The starting design was an antibody Fv directed at a bacterial polymerase beta nucleotidyltransferase domain-containing protein. The structures and effects described here are model predictions and have not been verified by experiment.

Target sequence: MRALKRETILEEVKRIVLSYLQDIDATVYLFGSWARGRERATSDIDVAVAYSVPLPKGTLSRIRMALEESNIPYRVEVVDLTHSDEVFRQKVKQEGIIWKG

Starting design: VH: EVQLQESGPSLVKPSQTLSLTCSVTGDSISSYFWSWIRKFPGNKLEYMGYIAVTGSTFYHPSLKSRISITRDTSKNQYYLQLNSVTTEDTATYYCARLSSGYWGQGTSVTVSS VL: DIVLTQSPATLSVTPGDSVSLSCRASQSVYQYLHWYQQKSHESPRLLIKYASRLASGIPSRFSGSGSGTDFTLSINSVETEDFGMYFCQQNWELLYTFGGGTKLEIK

Co-folded model of the target and the binder:
């Protein structure tokens, strides 16, 4: 009965996230279980955003709200990678899938 | 090539509703933010608001009680509705995809008895 | 609201002159400041994005500089096609605002 494929779900998450970052100098990663292909039915989709110049005011909040309003059947966690600890940041950069460079 | 074109009435009476259409060609409106901007006599530009990829909207706080931005993705069009207009709403109205710097040619609207 | 104040209001020059146009923001907008050109009866044309990035198709005689609150648009060797209105615009906040404009006119 489930009609949506993994690829379709990730494409919609990517489309929504990147629409808020169009023409903004930021890097976006998919990481976590969905990046490794090991997601379960309850797994959050993990997205990280890294930037060297502050994002426009409220950007991450608007992305989170847009994902909550969408038809995506999973919780999507959007992580501010720039303000994460260095160990976590390096892990995401090494293991994540780049959605925007 | 992406093109935007405004259409609608050039004259609207006070207290009526101004309704404008932006027709978009060359790309799908479901993938971007789409804005309305107006230019008053005297060259002052005012951002009115947008409709986002998801259909969510943002409106200028001073217009929030009387503005509506909607879309029809099957027609590749989005719309401005401004209720209860006064002569202070006389302006040239533009639709735009600001992230890419694409603007329509503008449509002049006069609010007059 | 973030107020953008442009100066001078009018700048009269001869083709070949080099000019600088100023935009000052009432609070920091970081690099989120853009420049547009608008000629009579035309739509705004994006010139400079993010303070200093030349938009696609814009001649290299245009350049932008600044960050935070003080921004400059420079035109090196003005050409006859450059006369018109110039606006700055910020998108640091959701409520985007525009400057009042500088008119560049022939002397």
């Amino acid at each position: 009965m489930r009609a949506l494929k993994r690829e379709t779900i990730l494409e919609e998450v990517k489309r929504i996230v990147l629409s808020y970052l169009q023409d903004i100098d930021a890097t976006v990663y998919l990481f976590g279980s969905w990046a490794r292909g090991r997601e379960r039915a309850t797994s959050d989709i993990d997205v990280a955003v890294a930037y060297s110049v502050p994002l426009p005011k409220g950007t991450l909040s608007r992305i989170r709200m847009a994902l909550e309003e969408s038809n995506i059947p999973y919780r999507v966690e959007v992580v501010d990678l720039t303000h994460s600890d260095e160990v976590f940041r390096q892990k995401v950069k090494q293991e994540g899938i780049i959605w925007k460079g | 090539e992406v093109q935007l074109q405004e259409s609608g009435p050039s004259l609207v009476k006070p207290s009526q509703t101004l309704s404008l259409t932006c027709s978009v060609t060359g790309d799908s409106i479901s993938s971007y933010f789409w804005s309305w901007i107006r230019k008053f006599p005297g060259n002052k530009l005012e951002y009115m608001g947008y409709i986002a990829v998801t259909g969510s909207t943002f409106y200028h706080p001073s217009l929030k009680s009387r503005i509506s931005i909607t879309r029809d993705t099957s027609k590749n069009q989005y719309y401005l509705q401004l209720n209860s207009v006064t002569t202070e709403d006389t302006a040239t109205y533009y639709c735009a995809r600001l992230s890419s710097g694409y603007w329509g040619q503008g449509t002049s609207v006069t609010v007059s008895s | 609201d973030i107020v953008l104040t442009q100066s001078p209001a009018t700048l009269s020059v001869t083709p070949g002159d080099s000019v600088s146009l100023s935009c000052r923001a009432s609070q920091s907008v970081y690099q989120y400041l853009h420049w547009y050109q608008q000629k009579s009866h035309e739509s705004p044309r994006l010139l400079i994005k993010y303070a200093s990035r030349l938009a696609s198709g814009i001649p290299s005689r245009f350049s932008g500089s600044g960050s935070g609150t003080d921004f400059t648009l420079s035109i090196n060797s003005v050409e006859t096609e450059d006369f018109g209105m110039y606006f700055c615009q910020q998108n640091w906040e959701l409520l985007y605002t525009f400057g009042g404009g500088t008119k560049l006119e022939i002397k």

Residues are numbered sequentially along each chain, and those given without a heavy-chain or light-chain label belong to the target. The heavy chain lay against the helical residues Arg15, Ile16, Ser19 and Tyr20, and reached Glu69 and the loop residue Gln22. The light chain covered the loop from Pro54 to Lys57 with three aromatic side chains and touched the helical Arg62. It also formed salt bridges with Asp23, Asp25 and Lys57. Each mutant was compared with its parent, the best design up to that point.

The first mutant combined heavy-chain threonine 54 to valine with heavy-chain serine 99 to aspartate, and predicted binding went up. In CDR-H2, the threonine had packed against Ile16, whereas the valine reached both Ile16 and Ala66. Valine has a methyl group in place of threonine's hydroxyl, which plausibly suited these nonpolar neighbours. In CDR-H3, the serine had rested on Gln22, while the aspartate only grazed Asp23. Heavy-chain Ser56 also lost its hydrogen bond to Glu69. The gain could not be assigned to either substitution alone, and both were carried forward in the new parent.

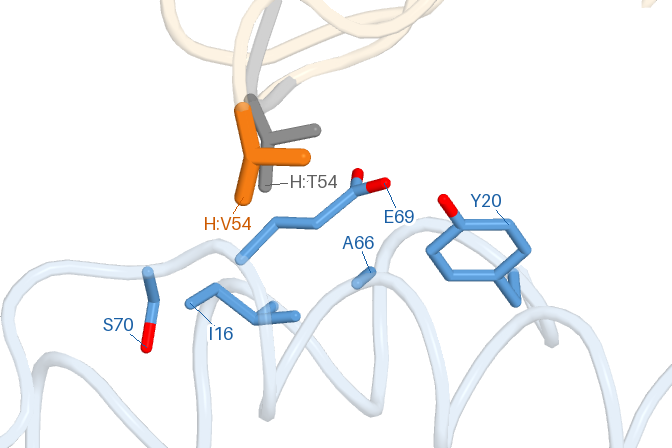
Heavy-chain threonine 54 to valine near target Ile16, Tyr20, Ala66, Glu69 and Ser70, with the old side chain in gray, the new one in orange and the target's residues in blue. Here and below, any dashes link polar atoms that lie close in one sampled model; the discussion ignores those that don't recur across predictions.

The mutant pairing heavy-chain valine 53 to glutamine with light-chain tyrosine 50 to lysine was predicted, all told, to bind much more weakly. The valine had packed against Ser19 from CDR-H2. The tyrosine, in CDR-L2, had lain against Asp23 and hydrogen bonded to its backbone. The mutant could not be placed reliably on the target, so its new contacts were unknown. Both substitutions introduced long, flexible, polar side chains, and either could have been responsible. Neither was kept.

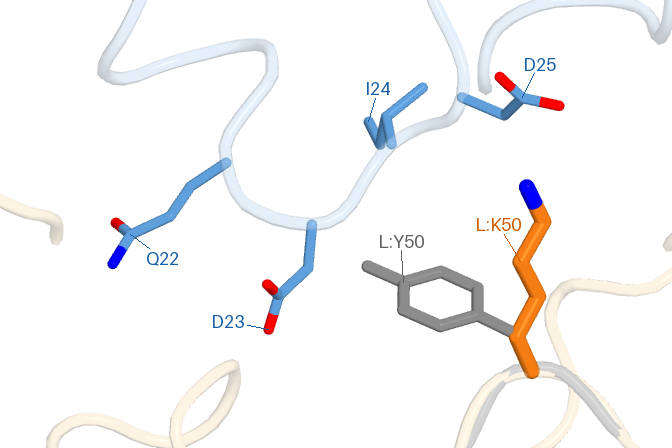
Light-chain tyrosine 50 to lysine, laid onto the parent's pose, beside target Gln22, Asp23, Ile24 and Asp25.

Changing light-chain tyrosine 32 to serine made the design a far poorer binder in the model. This CDR-L1 tyrosine had packed against Pro54, Leu55 and Pro56 while hydrogen bonding to the backbone of Pro54. No dependable pose emerged for the mutant. Serine retains a hydroxyl, but it is probably too short to reach the same backbone and has no ring to lay against the prolines. The parent was retained.

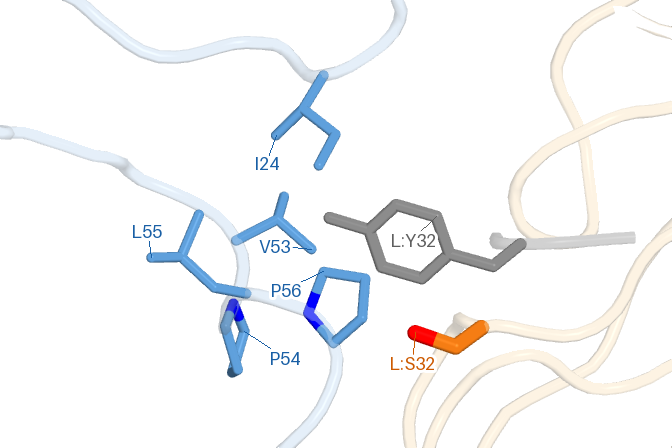
Light-chain tyrosine 32 to serine, with target Ile24, Val53, Pro54, Leu55 and Pro56.

The model estimated that light-chain tyrosine 32 to glutamate greatly diminished binding, and again the placement of the Fv was uncertain. A carboxylate would be a poor partner for the nonpolar Pro54, Leu55 and Pro56, and unlike the tyrosine hydroxyl it cannot donate a hydrogen bond to a backbone carbonyl. The substitution was discarded.

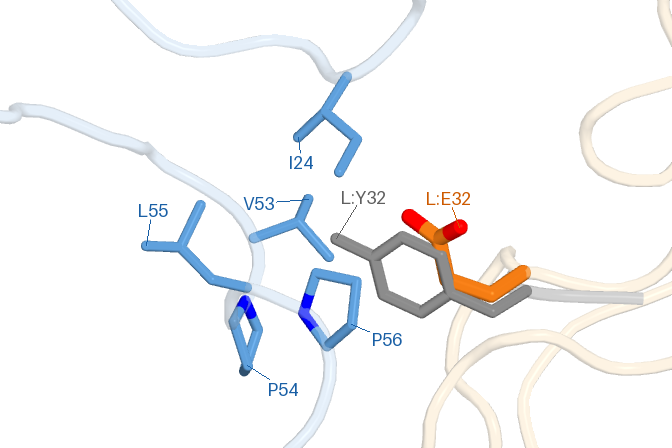
Light-chain tyrosine 32 to glutamate, laid onto the parent's pose, near target Ile24, Val53, Pro54, Leu55 and Pro56.

With heavy-chain phenylalanine 33 to isoleucine, predicted binding rose. The phenylalanine in CDR-H1 had contacted Ser19 and Tyr20, whereas the isoleucine packed against Tyr20 alone. The smaller, branched hydrophobic side chain may have fitted the helix surface more comfortably, although the contacts themselves did not explain the gain. This mutant became the parent, now carrying heavy-chain Ile33, Val54 and Asp99.

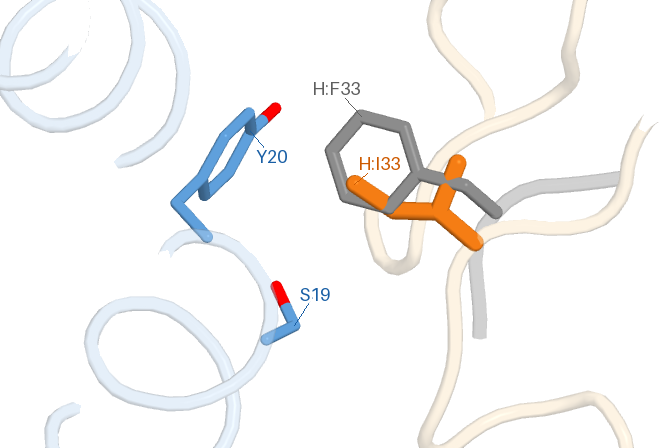
Heavy-chain phenylalanine 33 to isoleucine, beside target Ser19 and Tyr20.

Overall, the heavy-chain aspartate 99 to tyrosine mutant was expected to bind more weakly. The aspartate had only brushed Gln22 and Asp23, while the tyrosine packed against Gln22. Elsewhere, the light-chain framework residue Lys49 lost its salt bridge with Asp23, and light-chain Arg53 gained one with Asp25. The bulky ring may have disturbed the arrangement around this acidic loop by more than its extra packing was worth. The aspartate was kept.

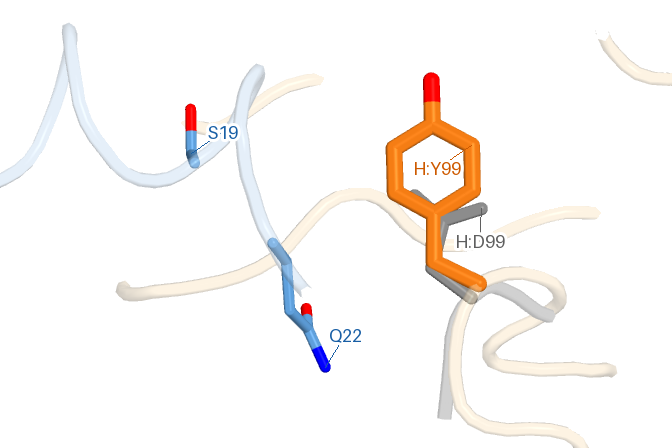
Heavy-chain aspartate 99 to tyrosine, with target Ser19 and Gln22.

Substituting heavy-chain serine 100 to glutamine left the design much worse in predicted binding. In the parent, this CDR-H3 serine hydrogen bonded to Gln22. The glutamine lost that bond and made only marginal contact with Asp23, and new packing of heavy-chain Val54 against Ser70 did not compensate. Glutamine can also form hydrogen bonds, so the likely problem was its length, which would carry the polar group past the partner. It was not adopted.

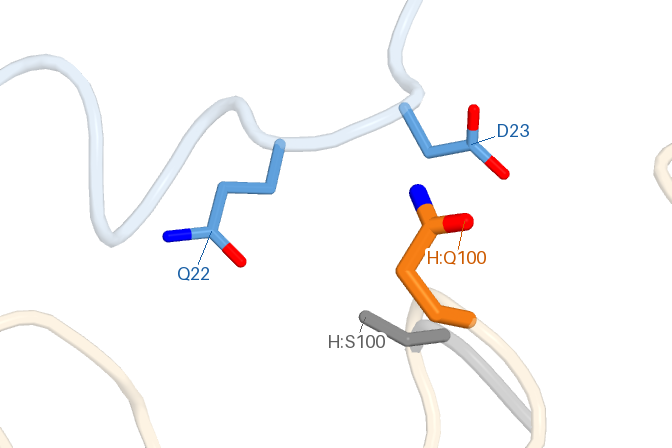
Heavy-chain serine 100 to glutamine, near target Gln22 and Asp23.

By the model's estimate, light-chain tyrosine 50 to phenylalanine sharply reduced binding. The ring still lay against Asp23 and now also contacted Ile24, but the hydrogen bond to the Asp23 backbone was gone. Because the two side chains differ only by a hydroxyl, the result pointed to that bond as an important anchor for which additional packing was no replacement. The parent was unchanged.

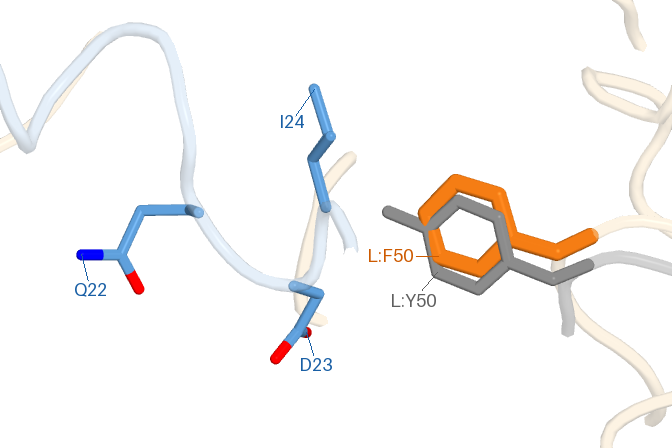
Light-chain tyrosine 50 to phenylalanine, beside target Gln22, Asp23 and Ile24.

For heavy-chain valine 53 to aspartate, predicted binding fell steeply. The valine had packed against Arg15 and Ser19. The aspartate formed a salt bridge with Arg15, hydrogen bonded to Ser19 and contacted Ile16, while heavy-chain Ser56 gained a hydrogen bond to Tyr20. These apparently favorable contacts did not account for the outcome. One possibility was that stripping water from a carboxylate next to Ile16 cost more than the new bonds returned. The valine was retained.

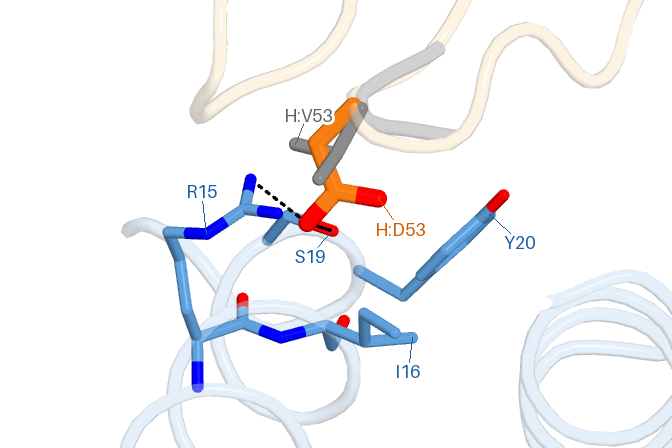
Heavy-chain valine 53 to aspartate, with target Arg15, Ile16, Ser19 and Tyr20.

On balance, the heavy-chain serine 30 to asparagine mutant was predicted to bind about as well as the parent. Both residues made a backbone hydrogen bond to Arg15 from CDR-H1, an interaction that should depend little on the side chain. Heavy-chain Tyr32 gained a backbone hydrogen bond to Ser19, heavy-chain Val53 reached Tyr20 and heavy-chain Val54 reached Ser70, all without clear benefit. The substitution was not carried forward.

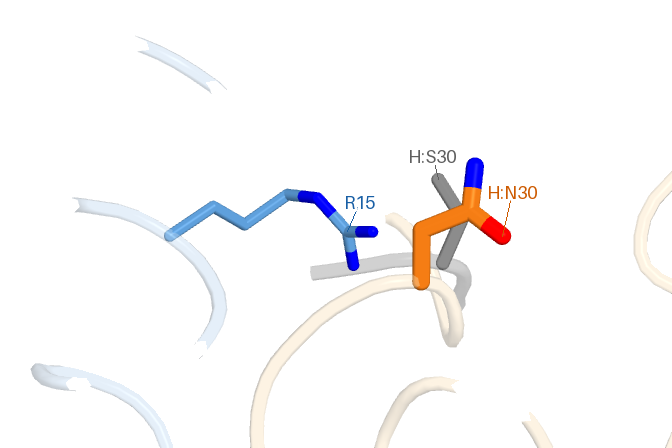
Heavy-chain serine 30 to asparagine, next to target Arg15.

Together, light-chain tyrosine 32 to serine and light-chain tyrosine 50 to phenylalanine made the modelled binding far weaker. The serine barely reached Pro54 and Pro56, the phenylalanine packed against Ile24 instead of Asp23, and both hydrogen bonds from the tyrosines to the target backbone disappeared. Light-chain Glu93 also lost its packing against Lys57. A new hydrogen bond from heavy-chain Ser100 to Asp23 and a salt bridge from light-chain Arg53 to Asp25 did not offset these losses. The result agreed with the two single mutants, and the pair was discarded.

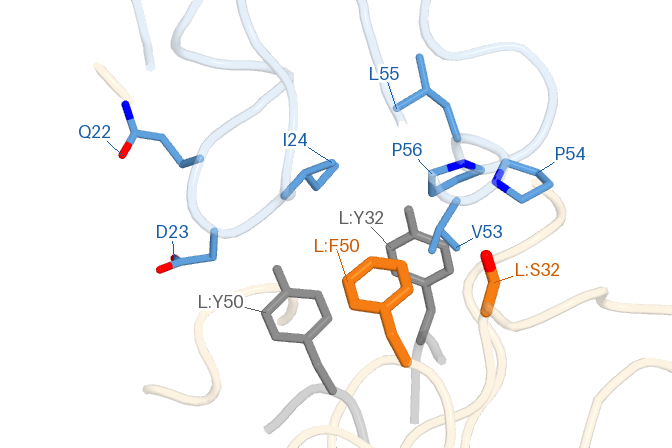
Light-chain tyrosine 32 to serine and tyrosine 50 to phenylalanine, with target Gln22 to Ile24 and Val53 to Pro56.

The model indicated that heavy-chain tyrosine 32 to asparagine lowered binding. This CDR-H1 tyrosine had packed against Gln22, and the asparagine hydrogen bonded to the same residue instead. A broad ring was apparently more useful here than a small amide, whose hydrogen bond would have to compete with water. The tyrosine stayed.

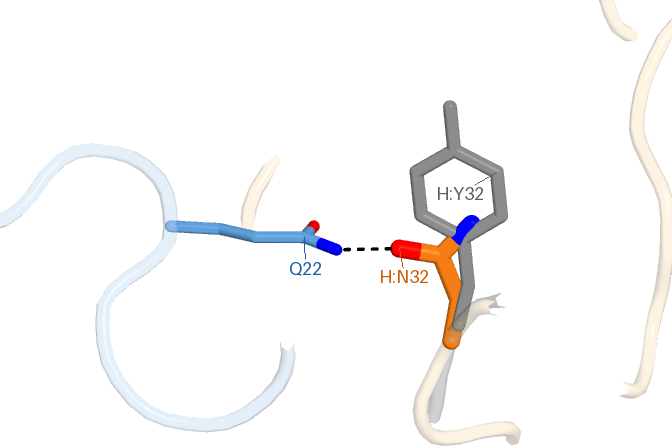
Heavy-chain tyrosine 32 to asparagine, beside target Gln22.

After light-chain tyrosine 30 to glutamate, predicted binding dropped markedly. The tyrosine had packed against Pro54 from CDR-L1, and without it the model found no reliable position for the Fv. Aromatic rings stack well on proline, and a flexible, charged side chain presumably offered no comparable surface. The parent was kept.

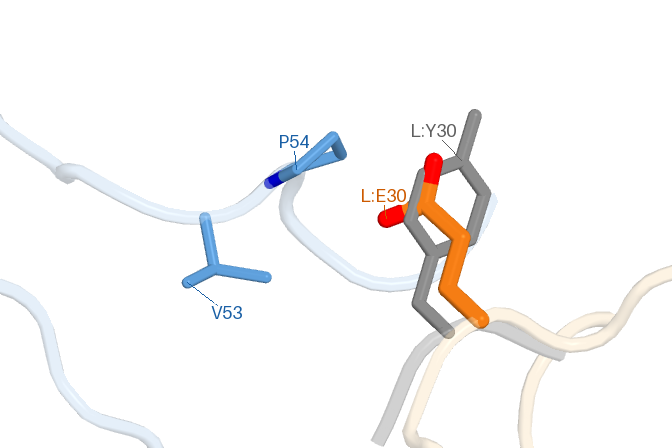
Light-chain tyrosine 30 to glutamate, laid onto the parent's pose, near target Val53 and Pro54.

Taken as a whole, the light-chain tyrosine 32 to arginine mutant was expected to bind much less strongly. The arginine preserved the hydrogen bond to the Pro54 backbone and the packing against Leu55 and Pro56, but no longer packed against Pro54 itself. Light-chain Lys49 lost its salt bridge with Asp23, while light-chain Arg53 gained one with Asp25 and heavy-chain Ser100 gained a backbone hydrogen bond to Asp23. Considered alongside serine and glutamate, this suggested that the position needed the aromatic ring and that the hydrogen bond was insufficient without it. The arginine was not kept.

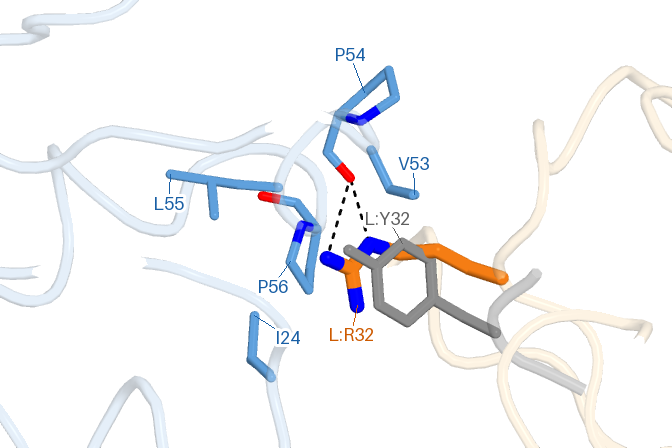
Light-chain tyrosine 32 to arginine, with target Ile24, Val53, Pro54, Leu55 and Pro56.

Combining heavy-chain serine 31 to arginine with heavy-chain serine 56 to valine gave a much poorer predicted binder. In CDR-H1, the serine had packed against Arg15, whereas the arginine only skimmed Arg15 and Ser19. At the CDR-H2 position, serine and valine alike made little contact with Tyr20 and Glu69. Repulsion between the two arginines was a plausible cause, but the substitutions were not tested separately. Both serines were retained.

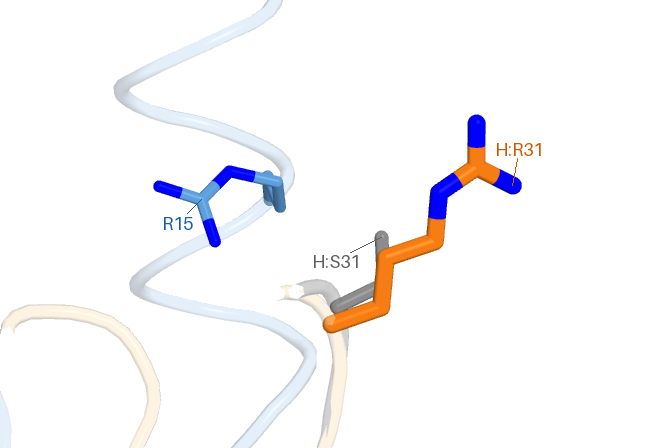
Heavy-chain serine 31 to arginine, next to target Arg15.

In the model's estimation, light-chain tyrosine 30 to aspartate severely weakened binding. As with glutamate at this position, the pose was too uncertain to assign contacts. The shorter acid likewise had no ring with which to cover Pro54, which probably explained the similar result. The parent was again unchanged.

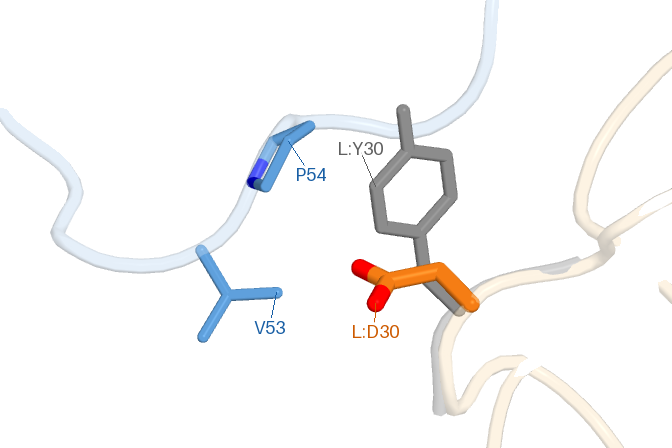
Light-chain tyrosine 30 to aspartate, laid onto the parent's pose, near target Val53 and Pro54.

With light-chain tyrosine 30 to arginine and light-chain tyrosine 50 to phenylalanine, predicted binding went down by a wide margin. The arginine scarcely touched Pro54, where the tyrosine had packed. The phenylalanine remained against Asp23 but lacked the hydrogen bond to its backbone. Since the phenylalanine had been very damaging on its own, the arginine's share of the loss could not be determined. Neither substitution was adopted.

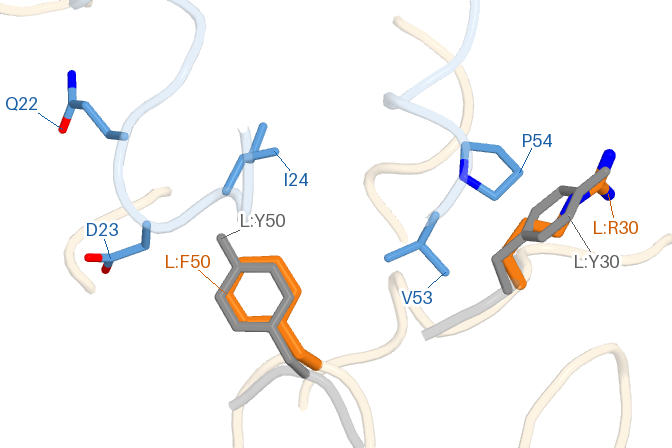
Light-chain tyrosine 30 to arginine and tyrosine 50 to phenylalanine, with target Gln22, Asp23, Ile24, Val53 and Pro54.

The best design overall carried three heavy-chain substitutions: phenylalanine 33 to isoleucine, threonine 54 to valine and serine 99 to aspartate. It was predicted to bind far better than the starting design, with moderate confidence in the modelled interface.

Final design: VH: EVQLQESGPSLVKPSQTLSLTCSVTGDSISSYIWSWIRKFPGNKLEYMGYIAVVGSTFYHPSLKSRISITRDTSKNQYYLQLNSVTTEDTATYYCARLDSGYWGQGTSVTVSS VL: DIVLTQSPATLSVTPGDSVSLSCRASQSVYQYLHWYQQKSHESPRLLIKYASRLASGIPSRFSGSGSGTDFTLSINSVETEDFGMYFCQQNWELLYTFGGGTKLEIK

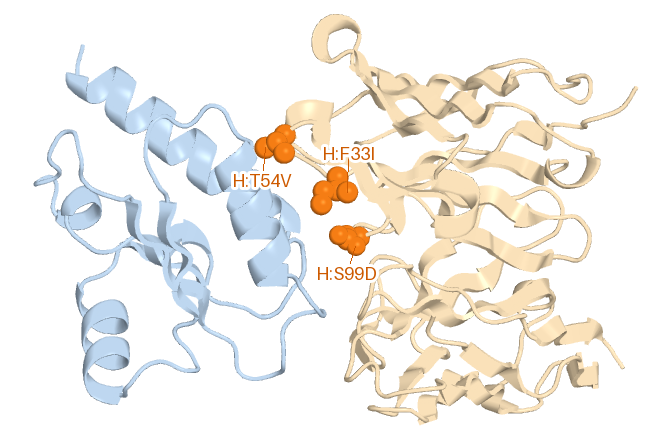
The whole final complex, with the target in pale blue, the binder in pale orange and the side chains that differ from the start as orange spheres.

For this target, the predictions favored aromatic side chains on the loops and compact hydrophobic ones on the helices. Light-chain Tyr30 and Tyr32 covered Pro54, and light-chain Tyr32 and Tyr50 used their hydroxyls to hold the backbone at Pro54 and Asp23. Heavy-chain Ile33, Val53 and Val54 suited the surface formed by Arg15, Ile16, Ser19, Tyr20 and Ala66. Around Gln22, the preference was for a ring at heavy-chain position 32 and a short hydrogen-bonding side chain at heavy-chain position 100. Light-chain Trp92 on the loop from Pro54 to Lys57, light-chain Leu94 on Arg62, and the salt bridges from light-chain Lys49 and Arg53 to Asp23 and from light-chain Glu93 to Lys57 completed the interface, although none was varied. Heavy-chain position 30 tolerated asparagine. The predictions disfavored small or charged replacements for the light-chain tyrosines facing Pro54, loss of the light-chain Tyr50 hydroxyl, added bulk at heavy-chain positions 99 and 100, and an acid at heavy-chain position 53, even when it formed a salt bridge.